The target was a DUF6894 domain-containing protein from Sphingomonadales.

Target sequence: MARYNIELRTESRVSETLQVEKADLTELRIEVARFVGDLLKDHANQIWIDEDWRVDVTDQTGLILYVMQITATNSAATAPLRR

Starting antibody Fv, numbered sequentially along each chain: VH: QVQLQQSGAELVKPGASVKLSCTPSGFSITRHDMQWVKQRPEQGLEWIGRIYPYFGDIKYDPKFQGKATITADTSSNTAYLQLSSLTSEDTAVYYCASHDIFVPGAIYLEYWGQGTTVTVSS VL: DIEMTQSPSSLGVSVGEKVTMSCKSSQNLYNSKRKKDALAWYQQKPGQSPKLLIYWASTRESGVPDRFTGTGSGTDFTLTISSVKAEDLAVYYCQQSYTEPYTFGAGTKLELK

Predicted complex (target, then binder):
Amino acid sequence: MARYNIELRTESRVSETLQVEKADLTELRIEVARFVGDLLKDHANQIWIDEDWRVDVTDQTGLILYVMQITATNSAATAPLRR
Amino acid sequence: QVQLQQSGAELVKPGASVKLSCTPSGFSITRHDMQWVKQRPEQGLEWIGRIYPYFGDIKYDPKFQGKATITADTSSNTAYLQLSSLTSEDTAVYYCASHDIFVPGAIYLEYWGQGTTVTVSS
Amino acid sequence: DIEMTQSPSSLGVSVGEKVTMSCKSSQNLYNSKRKKDALAWYQQKPGQSPKLLIYWASTRESGVPDRFTGTGSGTDFTLTISSVKAEDLAVYYCQQSYTEPYTFGAGTKLELK
Repeated sequence: MARYNIELRTESRVSETLQVEKADLTELRIEVARFVGDLLKDHANQIWIDEDWRVDVTDQTGLILYVMQITATNSAATAPLRR
Repeated sequence: QVQLQQSGAELVKPGASVKLSCTPSGFSITRHDMQWVKQRPEQGLEWIGRIYPYFGDIKYDPKFQGKATITADTSSNTAYLQLSSLTSEDTAVYYCASHDIFVPGAIYLEYWGQGTTVTVSS
Repeated sequence: DIEMTQSPSSLGVSVGEKVTMSCKSSQNLYNSKRKKDALAWYQQKPGQSPKLLIYWASTRESGVPDRFTGTGSGTDFTLTISSVKAEDLAVYYCQQSYTEPYTFGAGTKLELK
């Protein structure tokens, strides 16, 4: 068992770091993917405002183990609709 | 209006166990870090532990390991604190408190329940 | 565990006075990713639940009056009430959220004289 950090970052800010204890890094990666999916579901319009979300999974030394990145972009045709 | 509704006061005998509940209104416990805090009469606040219901991850202050058991039931949207082998030192008000883990930068206890008084009397 | 030491334990003041109270941590609370100290202040009035006043050492929670100011960094923090009102009678607690267990100070009781 070891402790890992899950950190959400957006273009505008860095979110809080969640610390979890897991024995299986492969299982942790799947759980993080579900967490990111639920973030997107709950904040569906926010991705269009911030346009770039990044979730880092690190060990206790700060070494990055996994990264998930989600990007949403308005084209030139819809840029004025953003906001 | 976010509220954390806690179960009612408990009068219990030494050696018994008690299970306290905390049910939020206005949000799912899976969105929150659900924490428990003890306050003995006319004394300060002690952090007991927390659960992330989303991950099933639980952390205790070592002083409360063996005394406290924190659980959550997402189907009833309720977090629980069980206290075992009660003594007079367990007489206190027990608060649940939380913050939204889906909101950046918010690990401070923004939401508090009304507290549950546990009285252990011989 | 990070120990949190608050002083004084109680403080008698008159309405309108400026009040300061201290919170010291046994470890540095600076979060380099947030560039802020992981320190919060809570107010607990008699018979009530604690209420968040200040987080990240100096940021006021929504609805908290401007007379409440958090200052300090590293291991030394101060809560200041610039002009005390009768409604400010409470116990004030600091809490670190740098690492679990998230420990509280013993509190400073503010009493009106």

Every structure and outcome here was predicted by computer, and none was confirmed by experiment.

The first variant was heavy-chain F102L/P104W/I107N, all in CDR-H3. The original phenylalanine lay against target F35, D38 and L39, the proline against target R13 and S15, and the isoleucine against target E16. Set against the starting design, this variant was predicted to be a weaker binder. It could not be placed reliably on the target, so the cause stayed unclear, and the start remained the running best.

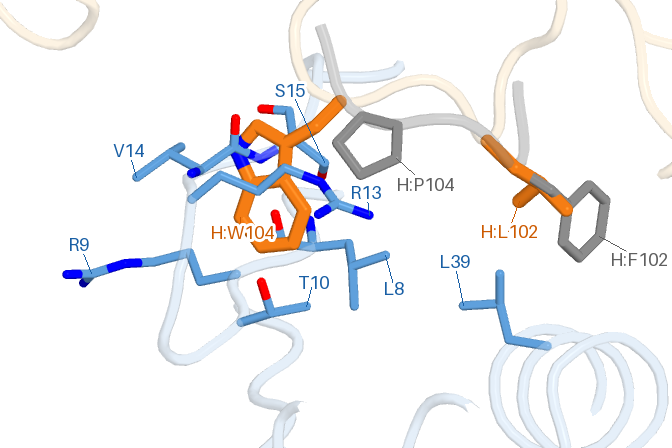
Heavy-chain F102L/P104W laid onto the earlier pose, with old side chains gray, new ones orange, and target residues, including R13, S15 and L39, blue. Dashes in these pictures mark polar contacts in a single prediction; the text counts only contacts that most of the models share.

Next came heavy-chain D33F/F102L. The aspartate had no steady partner, while the phenylalanine rested on the target helix carrying F35. Predicted affinity rose above the running best, and both mutations were carried forward. The pose shifted, with heavy-chain F33 covering target E16 and L18, and heavy-chain L102 settling against target L8, H43 and W53. Burying more nonpolar surface probably helped, though neither mutation was tested alone.

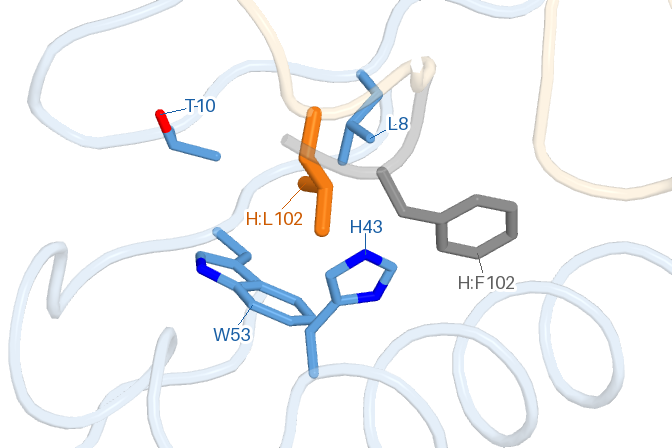
Heavy-chain F102L near target L8, T10, H43 and W53, with the old binder laid onto the new pose.

Heavy-chain K59D/I101V/P104K replaced a lysine hydrogen-bonded to target Q19, an isoleucine touching target L8 and S15, and a proline on target R13. The modelled bond with the target was weaker than in the running best. The aspartate found no lasting partner, and the valine and new lysine only grazed the surface. Loosening these contacts plausibly explained the drop.

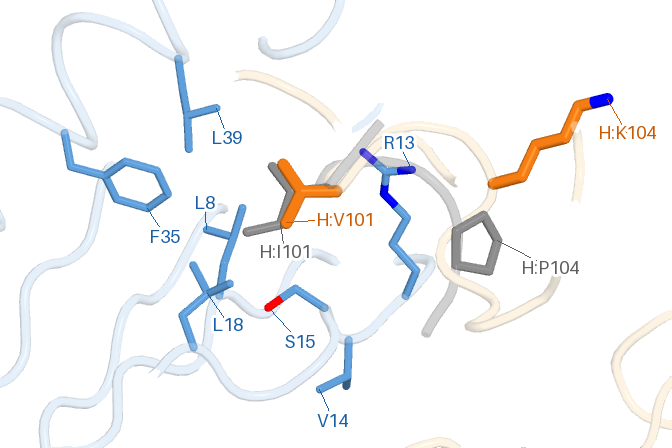
Heavy-chain I101V/P104K near target L8, R13, S15 and L39.

In heavy-chain F55Y/I107L, the old phenylalanine sat among target I6, L18, V20, E31 and F35, while the isoleucine had no steady contact in this pose. The variant was predicted to be a far weaker binder than the running best. No trustworthy pose emerged. A hydroxyl may have been costly to bury in that largely greasy pocket, although the leucine could also have contributed.

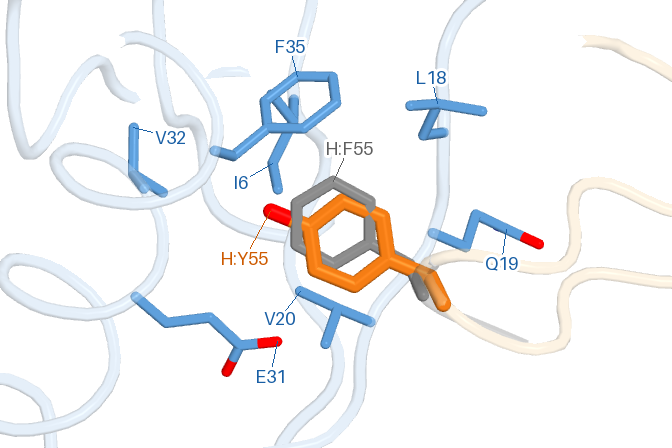
Heavy-chain F55Y among target I6, L18, V20, E31 and F35.

Heavy-chain F33I/Y54F changed the ring covering target E16 and L18, along with a tyrosine that leaned on target F35 and hydrogen-bonded to its backbone. Computed affinity sank below the running best. Heavy-chain F54 lay against target R34 and F35, but heavy-chain I33 held nothing steadily, and heavy-chain R31 lost its salt bridge to target D38. The shorter, branched isoleucine perhaps lacked the ring's reach.

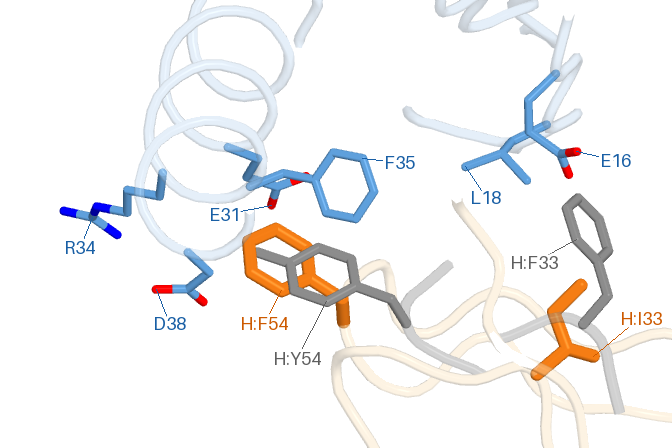
Heavy-chain F33I/Y54F near target E16, L18, R34 and F35.

Then came heavy-chain Y52G/Y54T/D57S/G105S. Between them, the tyrosines covered target L18 and F35, the aspartate touched target L18 and hydrogen-bonded to the backbone of target Q19, and the glycine had no regular partner. Binding was predicted to be much weaker than in the running best. The complex had no dependable arrangement, but such small side chains presumably stripped away much of the CDR-H2 contact surface.

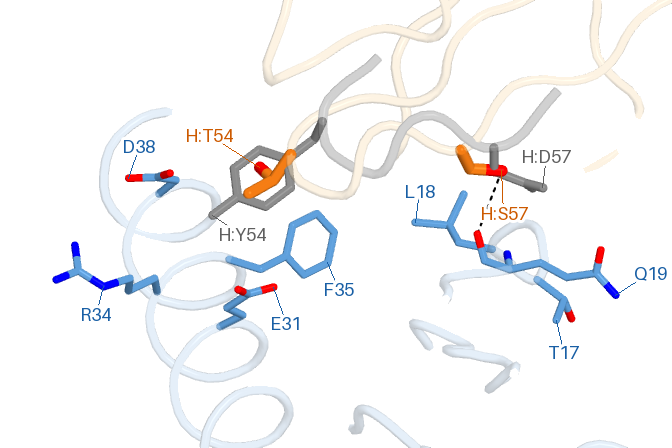
Heavy-chain Y54T/D57S near target L18, Q19, F35 and D38.

Heavy-chain Y52S/F55L/G105Y came with light-chain R34S. The tyrosine and phenylalanine shared target L18 and F35, the glycine made no stable contact, and the arginine lay against target R13. Compared with the running best, this variant was a far weaker binder in the prediction. Its placement was uncertain, though losing two rings from the hydrophobic patch was a reasonable suspect.

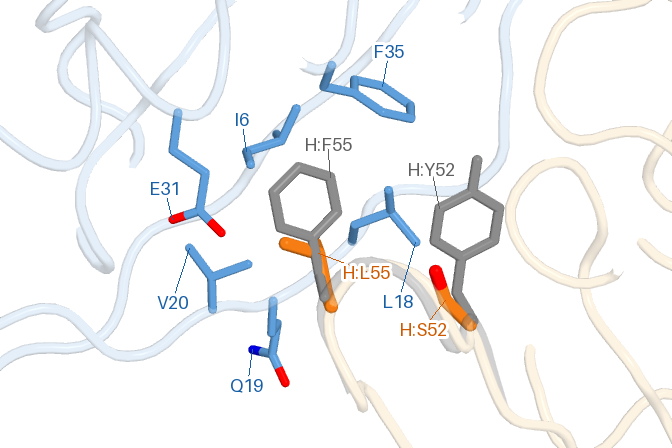
Heavy-chain Y52S/F55L laid onto the earlier pose, near target I6, L18, V20 and F35.

Heavy-chain R31S/F55M was paired with light-chain Y102H. The arginine formed salt bridges with target D38 and D42 and touched target L39, the phenylalanine filled the pocket by target I6, and the tyrosine brushed target E16. Expected affinity fell below the running best. The serine only skimmed target D42 and H43, the methionine kept target I6, V20 and F35 but missed L18 and E31, and the histidine remained marginal. The two heavy-chain replacements likely covered too little surface.

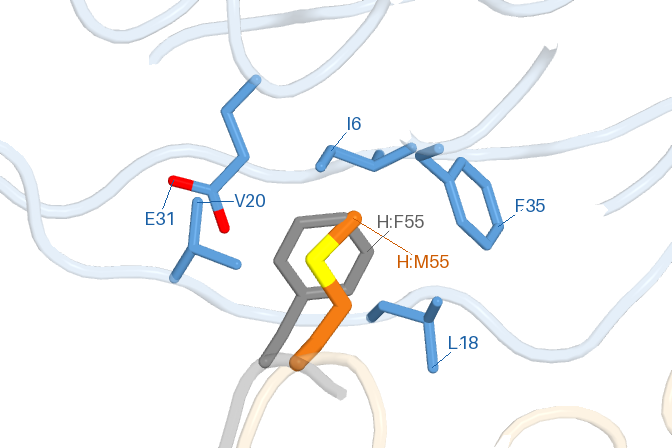
Heavy-chain F55M among target I6, L18, V20, E31 and F35.

Heavy-chain Y52F/Y54W changed the two tyrosines over target F35, the first of which also touched target L18. The computed bond with the target was stronger than in the running best, and both mutations were kept. Heavy-chain F52 held the same partners without a hydroxyl, while heavy-chain W54 spread across target E31, R34, F35 and D38. The broad indole's coverage of the helix may have outweighed the lost backbone hydrogen bond.

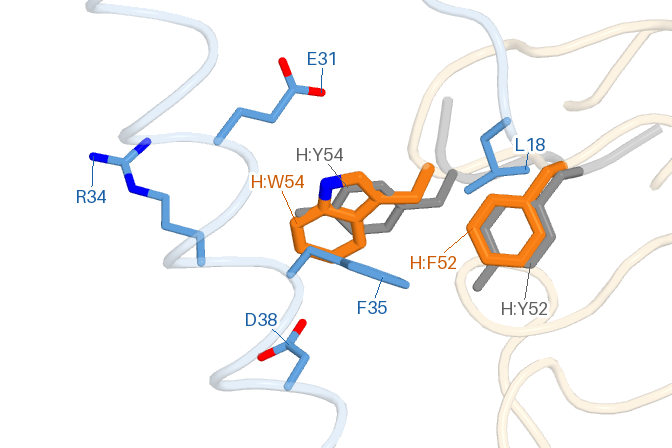
Heavy-chain Y52F/Y54W near target L18, E31, R34, F35 and D38.

Heavy-chain T30S/V103G arrived with light-chain A38L. The threonine grazed target F35, the valine's backbone hydrogen-bonded to target R13, and the alanine had no steady target contact. This variant was predicted to be a stronger binder than the running best, and all three mutations went forward. The glycine kept the backbone bond, while the serine and leucine had no lasting hold on the target. The contacts did not explain the gain.

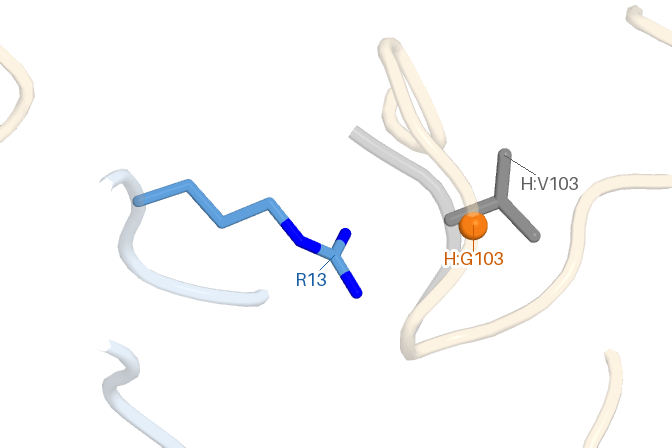
Heavy-chain V103G beside target R13.

Heavy-chain H99Y and light-chain Y102W replaced two residues that scarcely reached target E16. Predicted affinity stayed about level with the running best, so neither was kept. The tyrosine hydrogen-bonded to target E16 and heavy-chain R50 gained a salt bridge there, while the tryptophan only brushed it. Heavy-chain K59 lost its hydrogen bond to target Q19, so gains and losses may have cancelled.

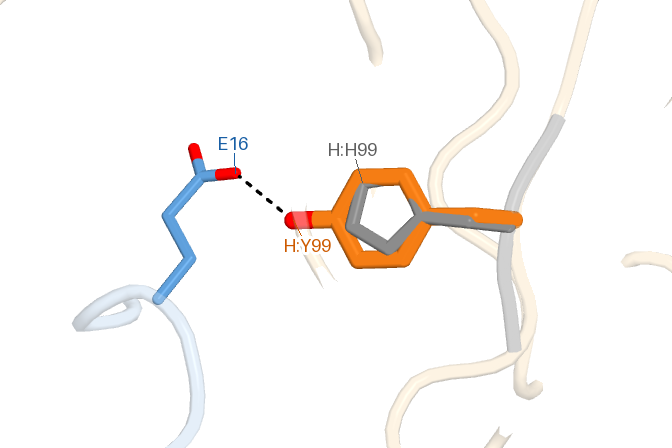
Heavy-chain H99Y beside target E16.

In heavy-chain F55Y/D100E/G103S, the old phenylalanine touched target I6, L18, E31 and F35, the aspartate hydrogen-bonded to target H43, and the glycine's backbone bonded to target R13. Modelled binding was far weaker than in the running best. The tyrosine still occupied the pocket and the glutamate kept the hydrogen bond, but the serine lost the backbone bond. Both variants containing heavy-chain F55Y fell sharply, which suggested a penalty for burying its hydroxyl, though neither isolated it.

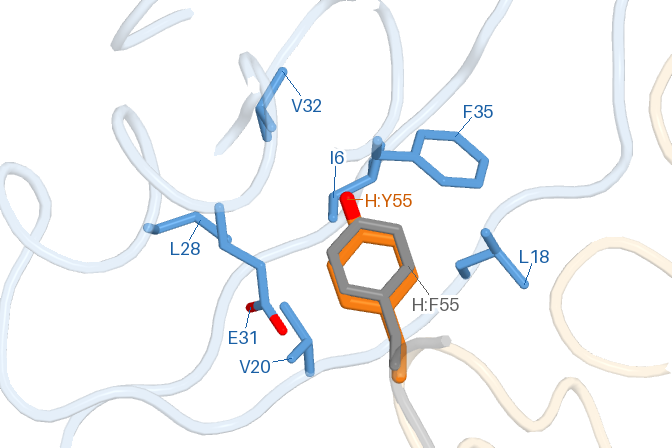
Heavy-chain F55Y among target I6, L18, V20, L28, E31 and F35.

Heavy-chain H99Y/I107T was combined with light-chain D37N/T59N. The old heavy-chain pair lightly touched target E16, and the light-chain pair had no steady target partners. The variant was predicted to be a roughly equivalent binder, leaving the running best unchanged. Heavy-chain Y99 and R50 again engaged target E16, while the other new residues made no stable contact. Those polar bonds perhaps only repaid the cost of displacing water.

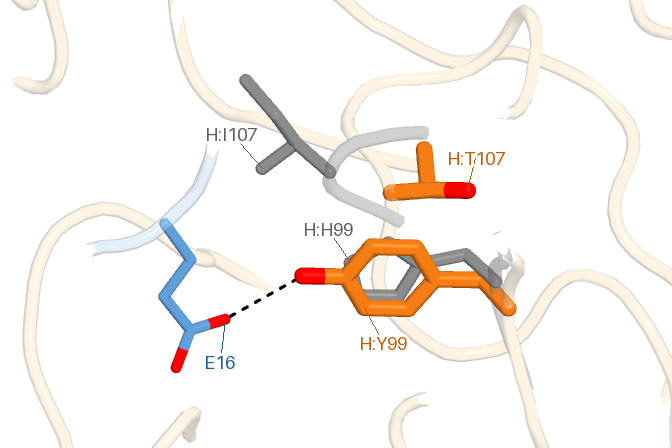
Heavy-chain H99Y/I107T near target E16.

Heavy-chain S28D/R31F/A106N came with light-chain T99S. Of the old residues, only the arginine held the target, lying on its F35, D38 and L39 and forming salt bridges with its D38 and D42. Computed affinity climbed above the running best, and all four mutations were retained. Heavy-chain F31 lay across target F35, D38, L39, D42 and H43, heavy-chain W54 gained a hydrogen bond to target D38, and heavy-chain R50 paired with target E16. The asparagine made only glancing contact, the new serine had no steady partner, and the aspartate sat near the like charge of target D42. A ring along this helix may have been worth more than exposed salt bridges, but the credit belonged to the group.

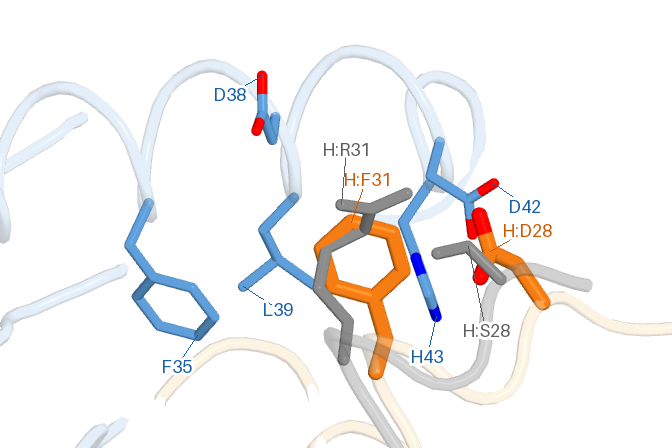
Heavy-chain S28D/R31F near target F35, D38, L39, D42 and H43.

Heavy-chain H99Y was also tried with light-chain R34Y. The histidine grazed target E16, while the arginine rested on target V14 and hydrogen-bonded to the backbone of target V14 and S15. The predicted bond was about as strong as in the running best, and neither mutation was adopted. Heavy-chain Y99 again bonded to target E16, and light-chain Y34 kept the arginine's contacts except the hydrogen bond to target V14. Across three variants, then, the extra bond from heavy-chain Y99 appeared to add little.

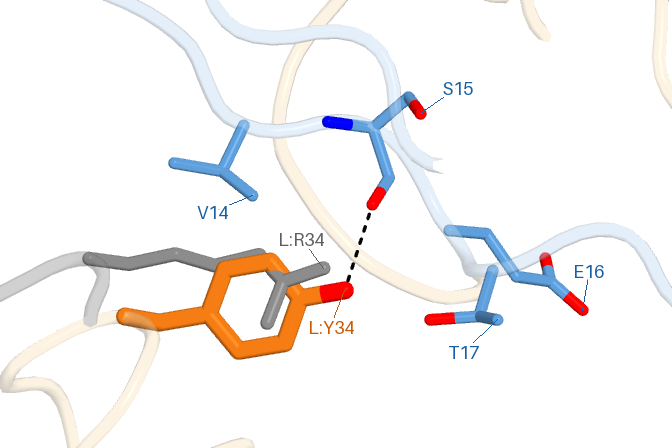
Light-chain R34Y near target V14, S15, E16 and T17.

The best design overall carried heavy-chain S28D/T30S/R31F/D33F/Y52F/Y54W/F102L/V103G/A106N and light-chain A38L/T99S. It was predicted to bind far better than the start, with a confidently modelled interface.

Final sequence: VH: QVQLQQSGAELVKPGASVKLSCTPSGFDISFHFMQWVKQRPEQGLEWIGRIFPWFGDIKYDPKFQGKATITADTSSNTAYLQLSSLTSEDTAVYYCASHDILGPGNIYLEYWGQGTTVTVSS VL: DIEMTQSPSSLGVSVGEKVTMSCKSSQNLYNSKRKKDLLAWYQQKPGQSPKLLIYWASTRESGVPDRFTGTGSGTDFTLTISSVKAEDLAVYYCQQSYSEPYTFGAGTKLELK

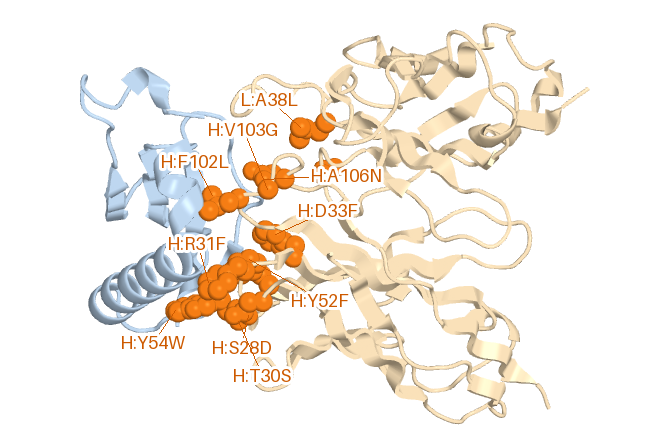
The whole final complex, with the target pale blue, the binder pale orange, and side chains that differ from the start as orange spheres.

So what did this target want from a binder? The predictions favored aromatic coverage of its L18 strand and F35 helix: phenylalanine at heavy-chain 31, 33, 52 and 55, and tryptophan at heavy-chain 54. Beside that cluster, they favored aliphatic heavy-chain I101 and L102 against target L8 and L39, with the leucine reaching target W53. Polar contacts completed the site, joining heavy-chain R50 to target E16, heavy-chain D57 and K59 to target Q19, heavy-chain D100 to target H43, the heavy-chain G103 backbone to target R13, and light-chain K33 to target E7.

Because mutations came in groups, each single-position lesson remained an inference. Still, the predictions argued against shrinking the CDR-H2 rings, putting tyrosine in the heavy-chain 55 pocket, or trimming heavy-chain 31, 33 and 101. An extra hydrogen bond to target E16 brought no clear benefit, and the more promising direction was broad, close nonpolar contact.